Target, an AB hydrolase-1 domain-containing protein from flowering plants (possibly a single domain of it): MVKRKDLATAMNARIVGSGKETIVLAHGFGGDQSVWDKVLPDLAACHRVLLFDWCFSGAVKDPTLYDPVRYSSYDAFVEDLISILDEMKLTSTVFVGHSMSGMIGCIASVRRPDLFGRLVLVGPSPR

Starting design, a 77-residue minibinder: MEILVIGSDDDVRIKLNVKEVEDDGEPLYKVNQSIYVEKDDKEPVYSSTIYVPKENLIDYLEKVEFDFDDIYDEFLN

Here is the predicted structure of the unmutated complex.
Amino acid sequence: MVKRKDLATAMNARIVGSGKETIVLAHGFGGDQSVWDKVLPDLAACHRVLLFDWCFSGAVKDPTLYDPVRYSSYDAFVEDLISILDEMKLTSTVFVGHSMSGMIGCIASVRRPDLFGRLVLVGPSPR
Amino acid sequence: MEILVIGSDDDVRIKLNVKEVEDDGEPLYKVNQSIYVEKDDKEPVYSSTIYVPKENLIDYLEKVEFDFDDIYDEFLN
């Protein structure tokens, strides 16, 4: 089992921008943090913005971080999200989750309500 | 806690306010649901309150997210 310490670095976590409120942008399945590129300049102009790549992403350099057995449910994703927020000492964040990441944020907020101030669930798939 | 559900179209929004409450020692979530259909609307076109057992909250939220387009169609048509 890969050690979960220093997970923020391993998942390419970065904070851009400044402000009192931190927005967390979580990409959906099959992507990486670049999906936010079009909105990031506007968000970062007035907020601190945390981005990261989920362990399944091709942008994550250590391929051993993604264990299909561990990630067979939302629980492992939730644990990783909580670990990054704790490691970076973030609380009361605005979490923006695309697709599957919306539900990951919901589950995480029930387990750790101190870490989340608001949730934004972006697109279930449009019809 | 406030949860905002939005789609690829930014006009329709579902706002949920979720607060943990207690009924006879049993934890429940009080969920206020408000639906907005015009992008600059300050008042919802629909609002309701439900009480959800703690173990059912995630299933409820998943259903709201999954059914989003159906809710959208009902209020615009």

The site comprised a target strand (Arg118 to Val122), the following loop (Gly123 to Arg127) and a neighbouring helix bearing Met103, Cys106, Ile107, Ser109 and Val110. The binder's first strand paired with the target strand through backbone hydrogen bonds from Glu2, Leu4 and Ile6, while Met1, Ile3 and Val5 lay against target Leu119 or Leu121. From the binder's helix, Ile58, Leu61 and Glu62 met the target helix, and Asp69 reached target Arg127.

All structures and effects on binding were computed, and none was measured. Each variant was made from the best design so far, the baseline, and compared with it. Residues numbered 99 and above belong to the target, and lower numbers to the binder unless stated.

Given Ile58Arg, predicted binding dropped sharply. Ile58 had rested against Cys106 and Ile107 of the target helix, and with arginine the binder could not be placed reliably. A long, charged side chain was probably a poor match for this nonpolar patch.

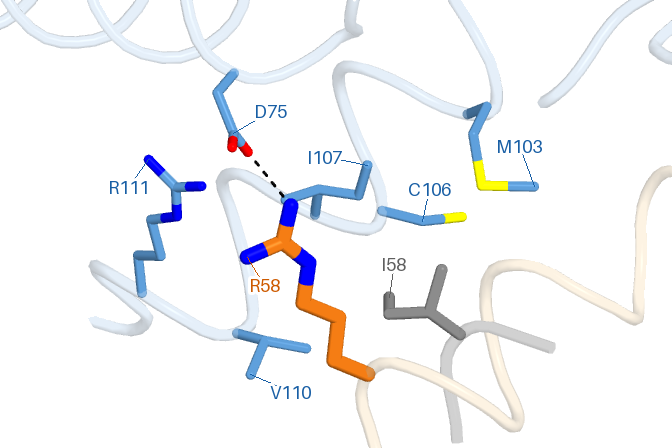
Ile58Arg near target Met103, Cys106, Ile107 and Val110, with the old side chain in gray, the new one in orange and target residues in blue. Dashes in these pictures mark polar contacts in a single prediction; the text follows the consensus of the predictions, so the two can differ.

The Ser8Pro + Glu65Ile + Phe66Glu variant was predicted to bind far better and became the baseline. Glu65 had only grazed a largely nonpolar surface, whereas Ile65 nestled against target Met103, Leu121, Pro124, Ser125 and Pro126. Glu66 gained a contact with Pro126 that phenylalanine had lacked, and Pro8 made no lasting contact. Replacing a charge with hydrocarbon at position 65 was a plausible source of the gain, although the substitutions were not tested separately.

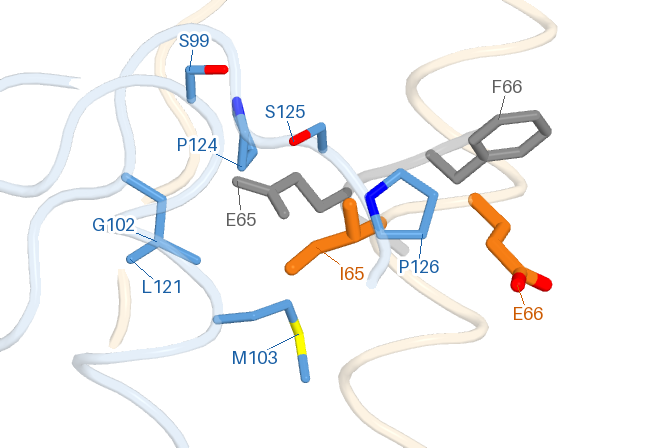
Glu65Ile and Phe66Glu with target Met103, Leu121 and Pro124 to Pro126.

With Met1Lys + Leu57Gln + Ile65Asp, the binder ended up with much weaker predicted binding, in a different pose. Lys1 left target Ser109 and Leu119 and merely brushed target Ser72, Gln57 moved from Val110 to Arg118 and the Leu119 backbone, and Asp65 lost hold of the target. Making these nonpolar positions polar together probably removed what had favored the earlier arrangement.

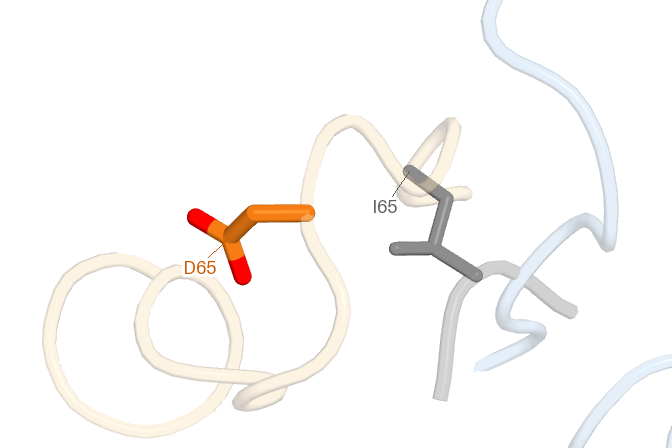
Ile65Asp, with the old binder laid onto the new pose and no target residue near enough to be drawn.

Computed binding fell steeply with Tyr29Trp + Ile58Leu + Ile65Gly, and no dependable complex emerged. Glycine removed the side chain that had bridged target Met103 and the loop, leucine changed the shape presented to the target helix, and tryptophan enlarged a residue at the fringe of Val110. Their individual effects could not be separated.

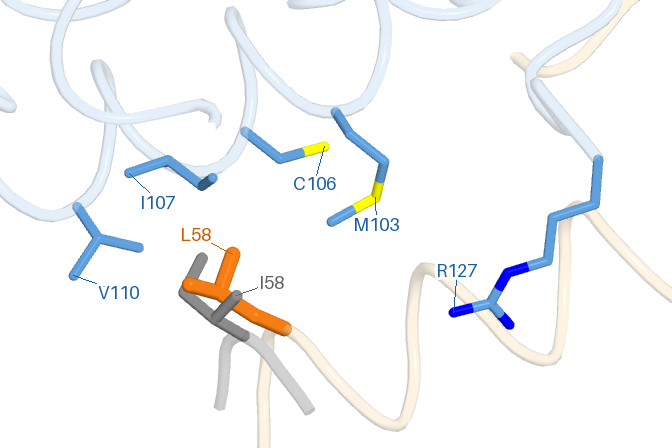
Ile58Leu with target Met103, Cys106, Ile107, Val110 and Arg127.

The Phe68His variant was judged equivalent in predicted binding and was not retained. Neither ring engaged the target consistently, which may explain the tolerance. Binder Ile6 lost side-chain contacts with Val120 and Leu121 at no evident cost.

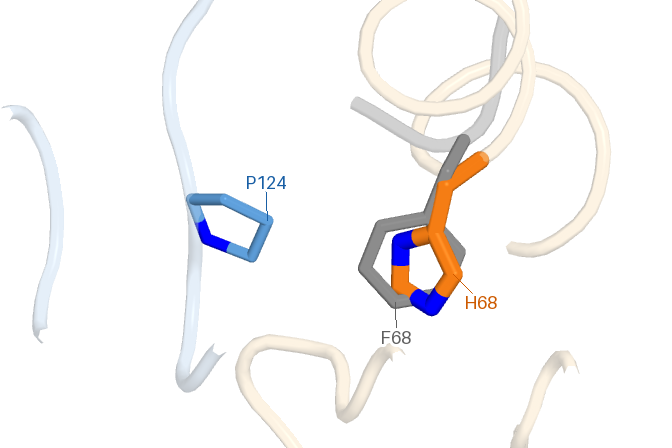
Phe68His beside target Pro124.

As for Met1Asn, the binder was predicted to bind worse. Asparagine gave up methionine's contacts with target Ser109 and Leu119 for a hydrogen bond to the Phe116 backbone, and binder Ile6 lost contacts with Leu121 and Val122. The new polar bond apparently did not repay the lost nonpolar packing.

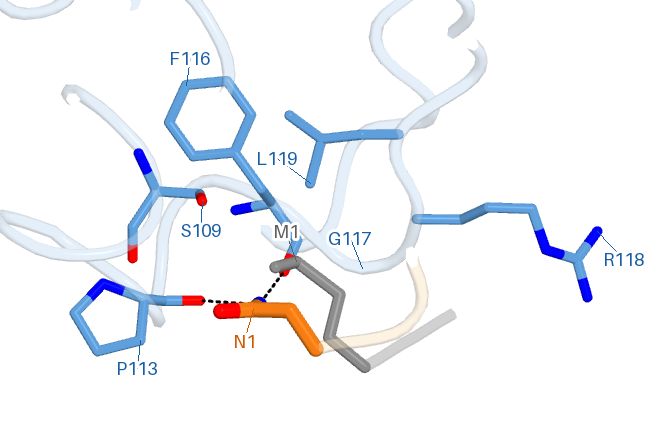
Met1Asn with target Ser109, Phe116, Arg118 and Leu119.

Given Glu2Phe + Ile58Trp + Ile65Met, expected binding dropped greatly, and the binder's position became uncertain. Phenylalanine could not preserve the salt bridge from Glu2 to target Arg118, tryptophan may have crowded the target helix, and methionine replaced a branched side chain with a flexible one. Any of these could have contributed.

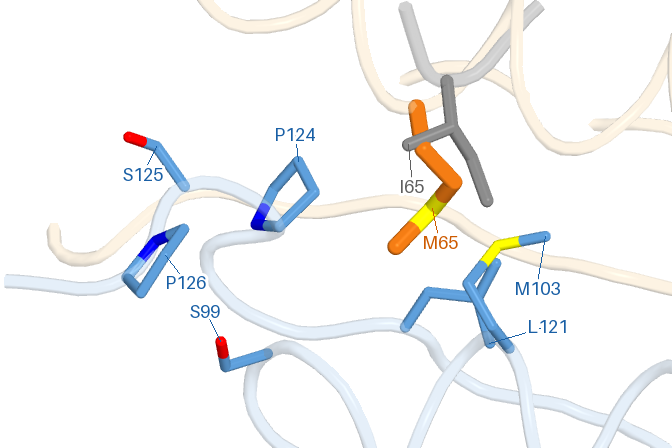
Ile65Met with target Met103, Leu121 and Pro124 to Pro126.

The variant carrying Ile65Met alone was also predicted to bind far worse. Methionine still reached target Met103 and Leu121 but no longer engaged Pro124, Ser125 or Pro126. Hydrophobicity alone thus seemed insufficient, and the compact, branched isoleucine probably fitted the loop better.

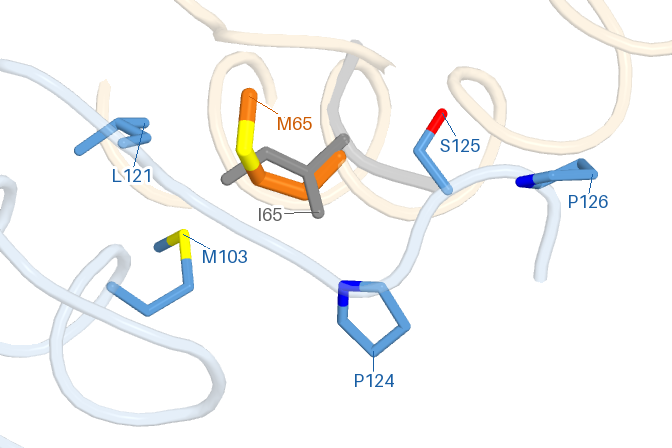
Ile65Met with target Met103, Leu121, Pro124, Ser125 and Pro126.

With Ile65Tyr, the binder ended up weaker in the prediction. Tyrosine kept most of isoleucine's partners and hydrogen-bonded to the backbone of target Val122 and Gly123, while binder Asp69 gained a bond to the Ser125 backbone. However, Pro124 lost contact with both position 65 and binder Val5, and a salt bridge from binder Asp59 to Arg127 disappeared. The large ring seemed to be accommodated at the expense of the surrounding fit.

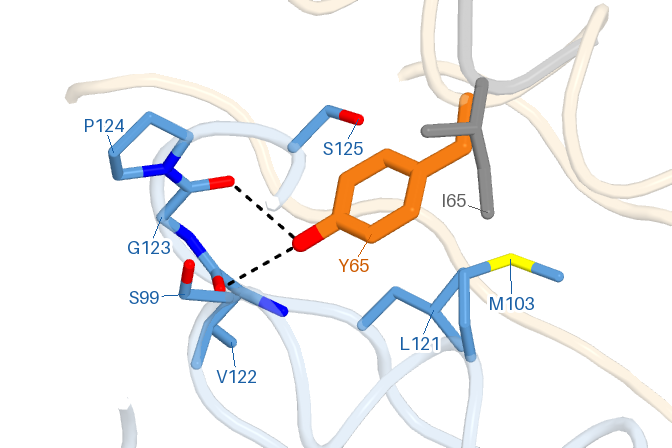
Ile65Tyr with target Met103 and Leu121 to Ser125.

Modelled binding declined with Glu62Gln. In the baseline, Glu62 lay against target Met103, Pro126 and Arg127, forming a salt bridge and a hydrogen bond to the backbone of the arginine. Glutamine kept Met103 and Pro126 and bonded to the Pro126 backbone instead, but released Arg127, as did binder Asp59. Since the side chains are similar in size, the negative charge was probably what mattered.

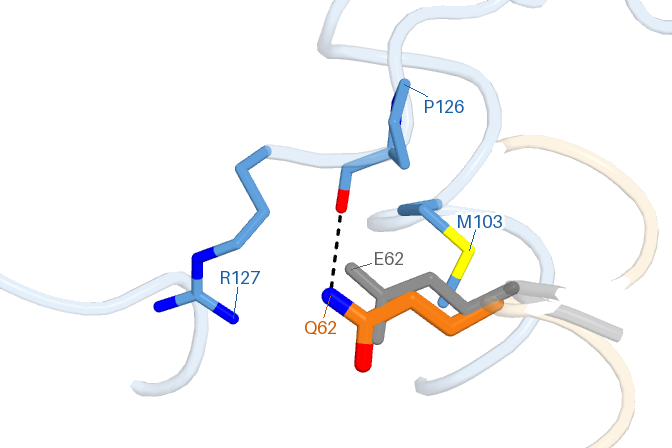
Glu62Gln with target Met103, Pro126 and Arg127.

The Gly7Ala variant was predicted to bind better and became the baseline. Glycine had made no persistent contact, and alanine only skimmed target Gly123, but neighbouring binder Pro8 now settled against Val122, while Ile6 lost its side-chain contact with Leu121. Alanine may have restricted the loop after the pairing strand in a useful conformation, since its own contact hardly explained the gain.

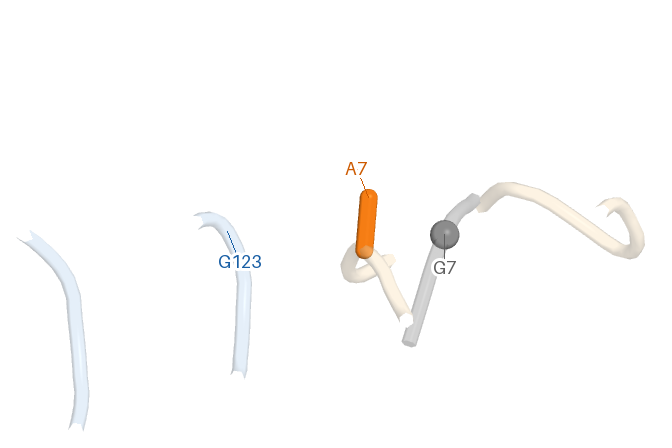
Gly7Ala beside target Gly123.

As for Met1Gln + Ile6Val + Asp59Ser, predicted binding was much poorer. Gln1 stayed against target Leu119 and hydrogen-bonded to Ser109 and the Phe116 backbone. Val6 kept the strand pairing and Val122 but no longer reached Val120, and Ser59 lost the salt bridge to Arg127. Added hydrogen bonds again appeared to be poor compensation, although no single substitution could be blamed.

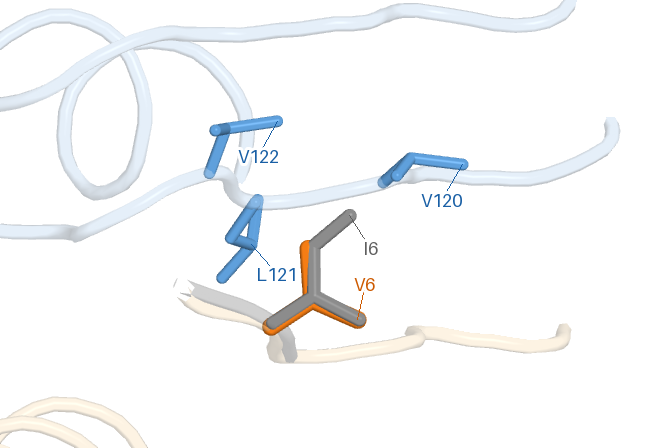
Ile6Val with target Val120, Leu121 and Val122.

Given Val5Ile + Asp69Gln + Tyr72Met, predicted binding rose, and this variant became the baseline. Val5 had touched target Pro124, and the longer isoleucine spanned both Pro124 and Leu121. Gln69 lightly met Pro124 to Pro126, where aspartate had no longer held a contact, and position 72 stayed off the interface. Binder Phe68 also came to rest on Pro124. Fuller nonpolar coverage around this proline was a reasonable explanation, though credit could not be assigned to one substitution.

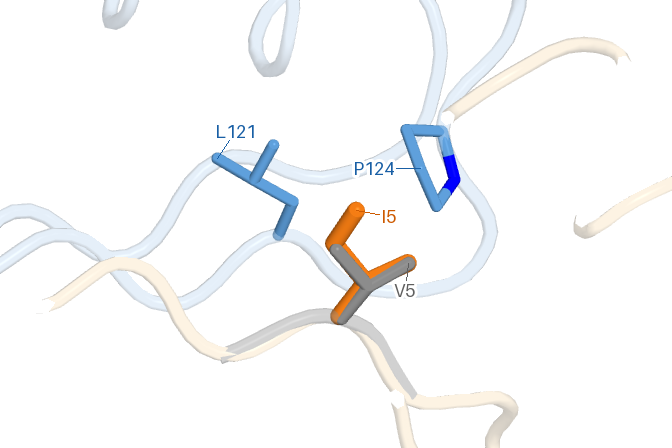
Val5Ile with target Leu121 and Pro124.

The Lys19Glu + Asp40Asn + Leu61Met variant was judged comparable in computed binding and was not adopted. Positions 19 and 40 did not engage the target. Met61 kept leucine's contact with Cys106 and added Val110, which binder Leu57 also reached, but Ile58 lost Cys106. Packing on the target helix seemed to be redistributed without net benefit.

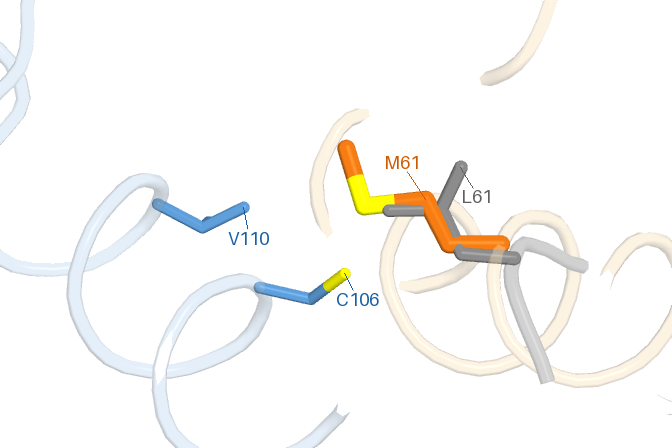
Leu61Met with target Cys106 and Val110.

With Ile3Leu + Pro8Arg + Ile65Val, the binder was expected to bind less well. Leu3 kept target Leu121 but lost Leu119, and Arg8 only glanced off Val122, where proline had sat firmly. Val65 held Pro124 to Pro126 but fell short of Met103, which isoleucine had reached. Binder Met1 and Ile6 also lost Ser109 and Val120, respectively, so the decline may have reflected several small gaps in packing.

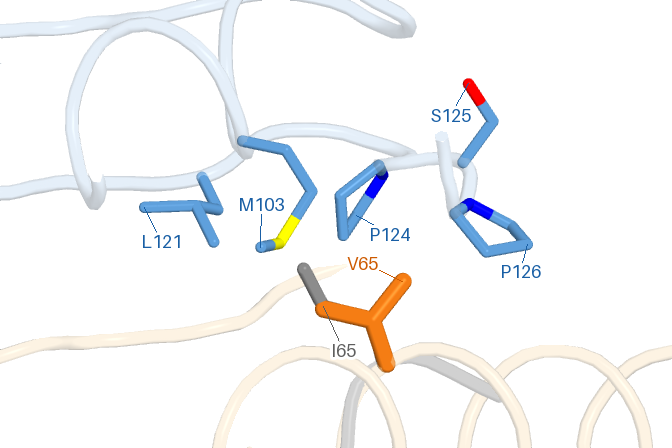
Ile65Val with target Met103, Leu121 and Pro124 to Pro126.

Given Asp40Asn + Leu61Met + Leu76Pro, predicted binding stayed level, and the baseline was kept. Met61 and Leu57 again reached target Val110 as Ile58 withdrew from Cys106. Positions 40 and 76 were clear of the target, and proline, usually disruptive in a helix, was perhaps tolerated because it lay so near the end of the chain.

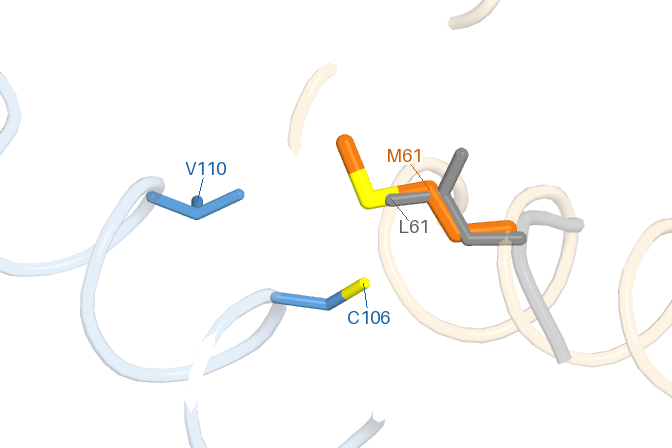
Leu61Met beside target Cys106 and Val110.

The Met1Asp + Leu4Ala + Ile58Tyr variant was predicted to bind far worse and yielded no trustworthy placement. Aspartate put a charge where methionine had met target Leu119, alanine is less inclined than leucine to form a strand such as the one paired with Leu119 and Leu121, and tyrosine added bulk facing Cys106, Ile107 and Val110. These liabilities were plausible but untested individually.

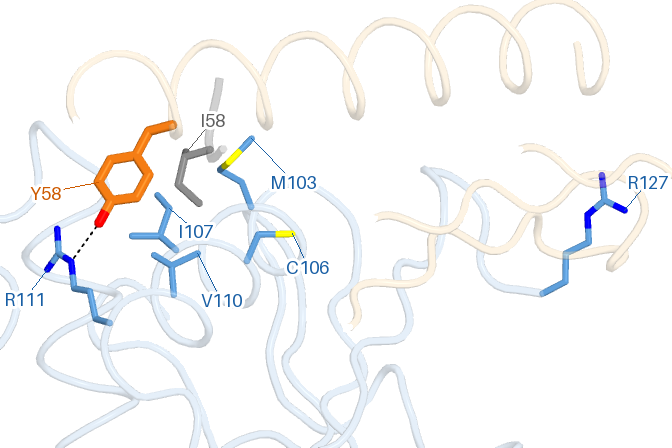
Ile58Tyr with target Met103, Cys106, Ile107, Val110 and Arg111.

As for Lys39Arg + Asp40Asn + Glu62Gln, the binder ended up with weaker modelled binding. Positions 39 and 40 remained away from the target. Gln62 again kept Met103 and Pro126 while both it and binder Asp59 lost Arg127, and Ile6 lost Val120. The resemblance to Glu62Gln alone suggested the missing charge as the main cause.

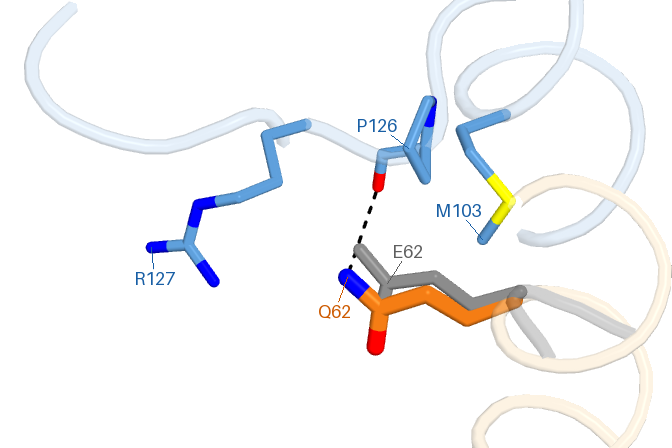
Glu62Gln beside target Met103, Pro126 and Arg127.

The best design overall carried Val5Ile + Gly7Ala + Ser8Pro + Glu65Ile + Phe66Glu + Asp69Gln + Tyr72Met. It was predicted to bind far better than the starting design, with a confidently modelled interface.

Final design: MEILIIAPDDDVRIKLNVKEVEDDGEPLYKVNQSIYVEKDDKEPVYSSTIYVPKENLIDYLEKVIEDFQDIMDEFLN

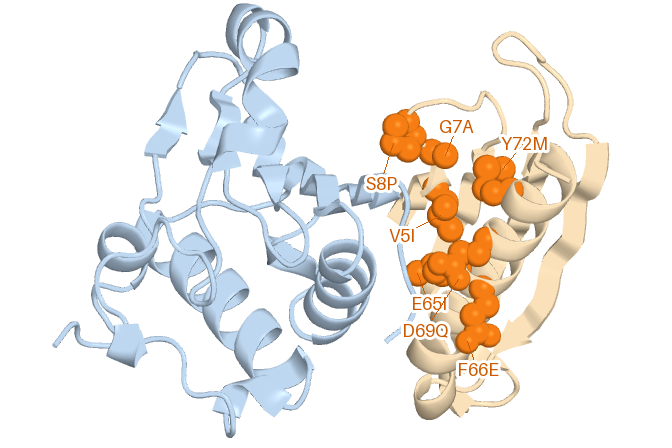
The whole final complex, with the target in pale blue, the binder in pale orange and the side chains that differ from the start as orange spheres.

The predictions favored a binder that paired its first strand with target Leu119 to Gly123 and covered the adjacent surface with closely fitting nonpolar side chains. Methionine at position 1 served Ser109 and Leu119, isoleucines at 3, 5 and 6 covered the target strand and Pro124, and Ala7 with Pro8 extended contact at Val122. On the binder helix, isoleucine was preferred at 65, between Met103 and the Pro124 to Pro126 loop, and at 58, against Cys106, Ile107 and Val110. Position 61 accepted leucine or methionine, and Glu66 and Phe68 flanked the loop prolines. Target Arg127 was best met by the negative charges of Glu62 and Asp59.

The predictions argued against polar replacements for Met1, arginine at 58, loss of charge at 62, and flexible or bulky replacements for Ile65. Large aromatics at 58 and small or charged residues at 65 were also associated with weaker predicted binding, though only alongside other substitutions. Extra hydrogen bonds did not appear to make up for lost packing or salt bridges.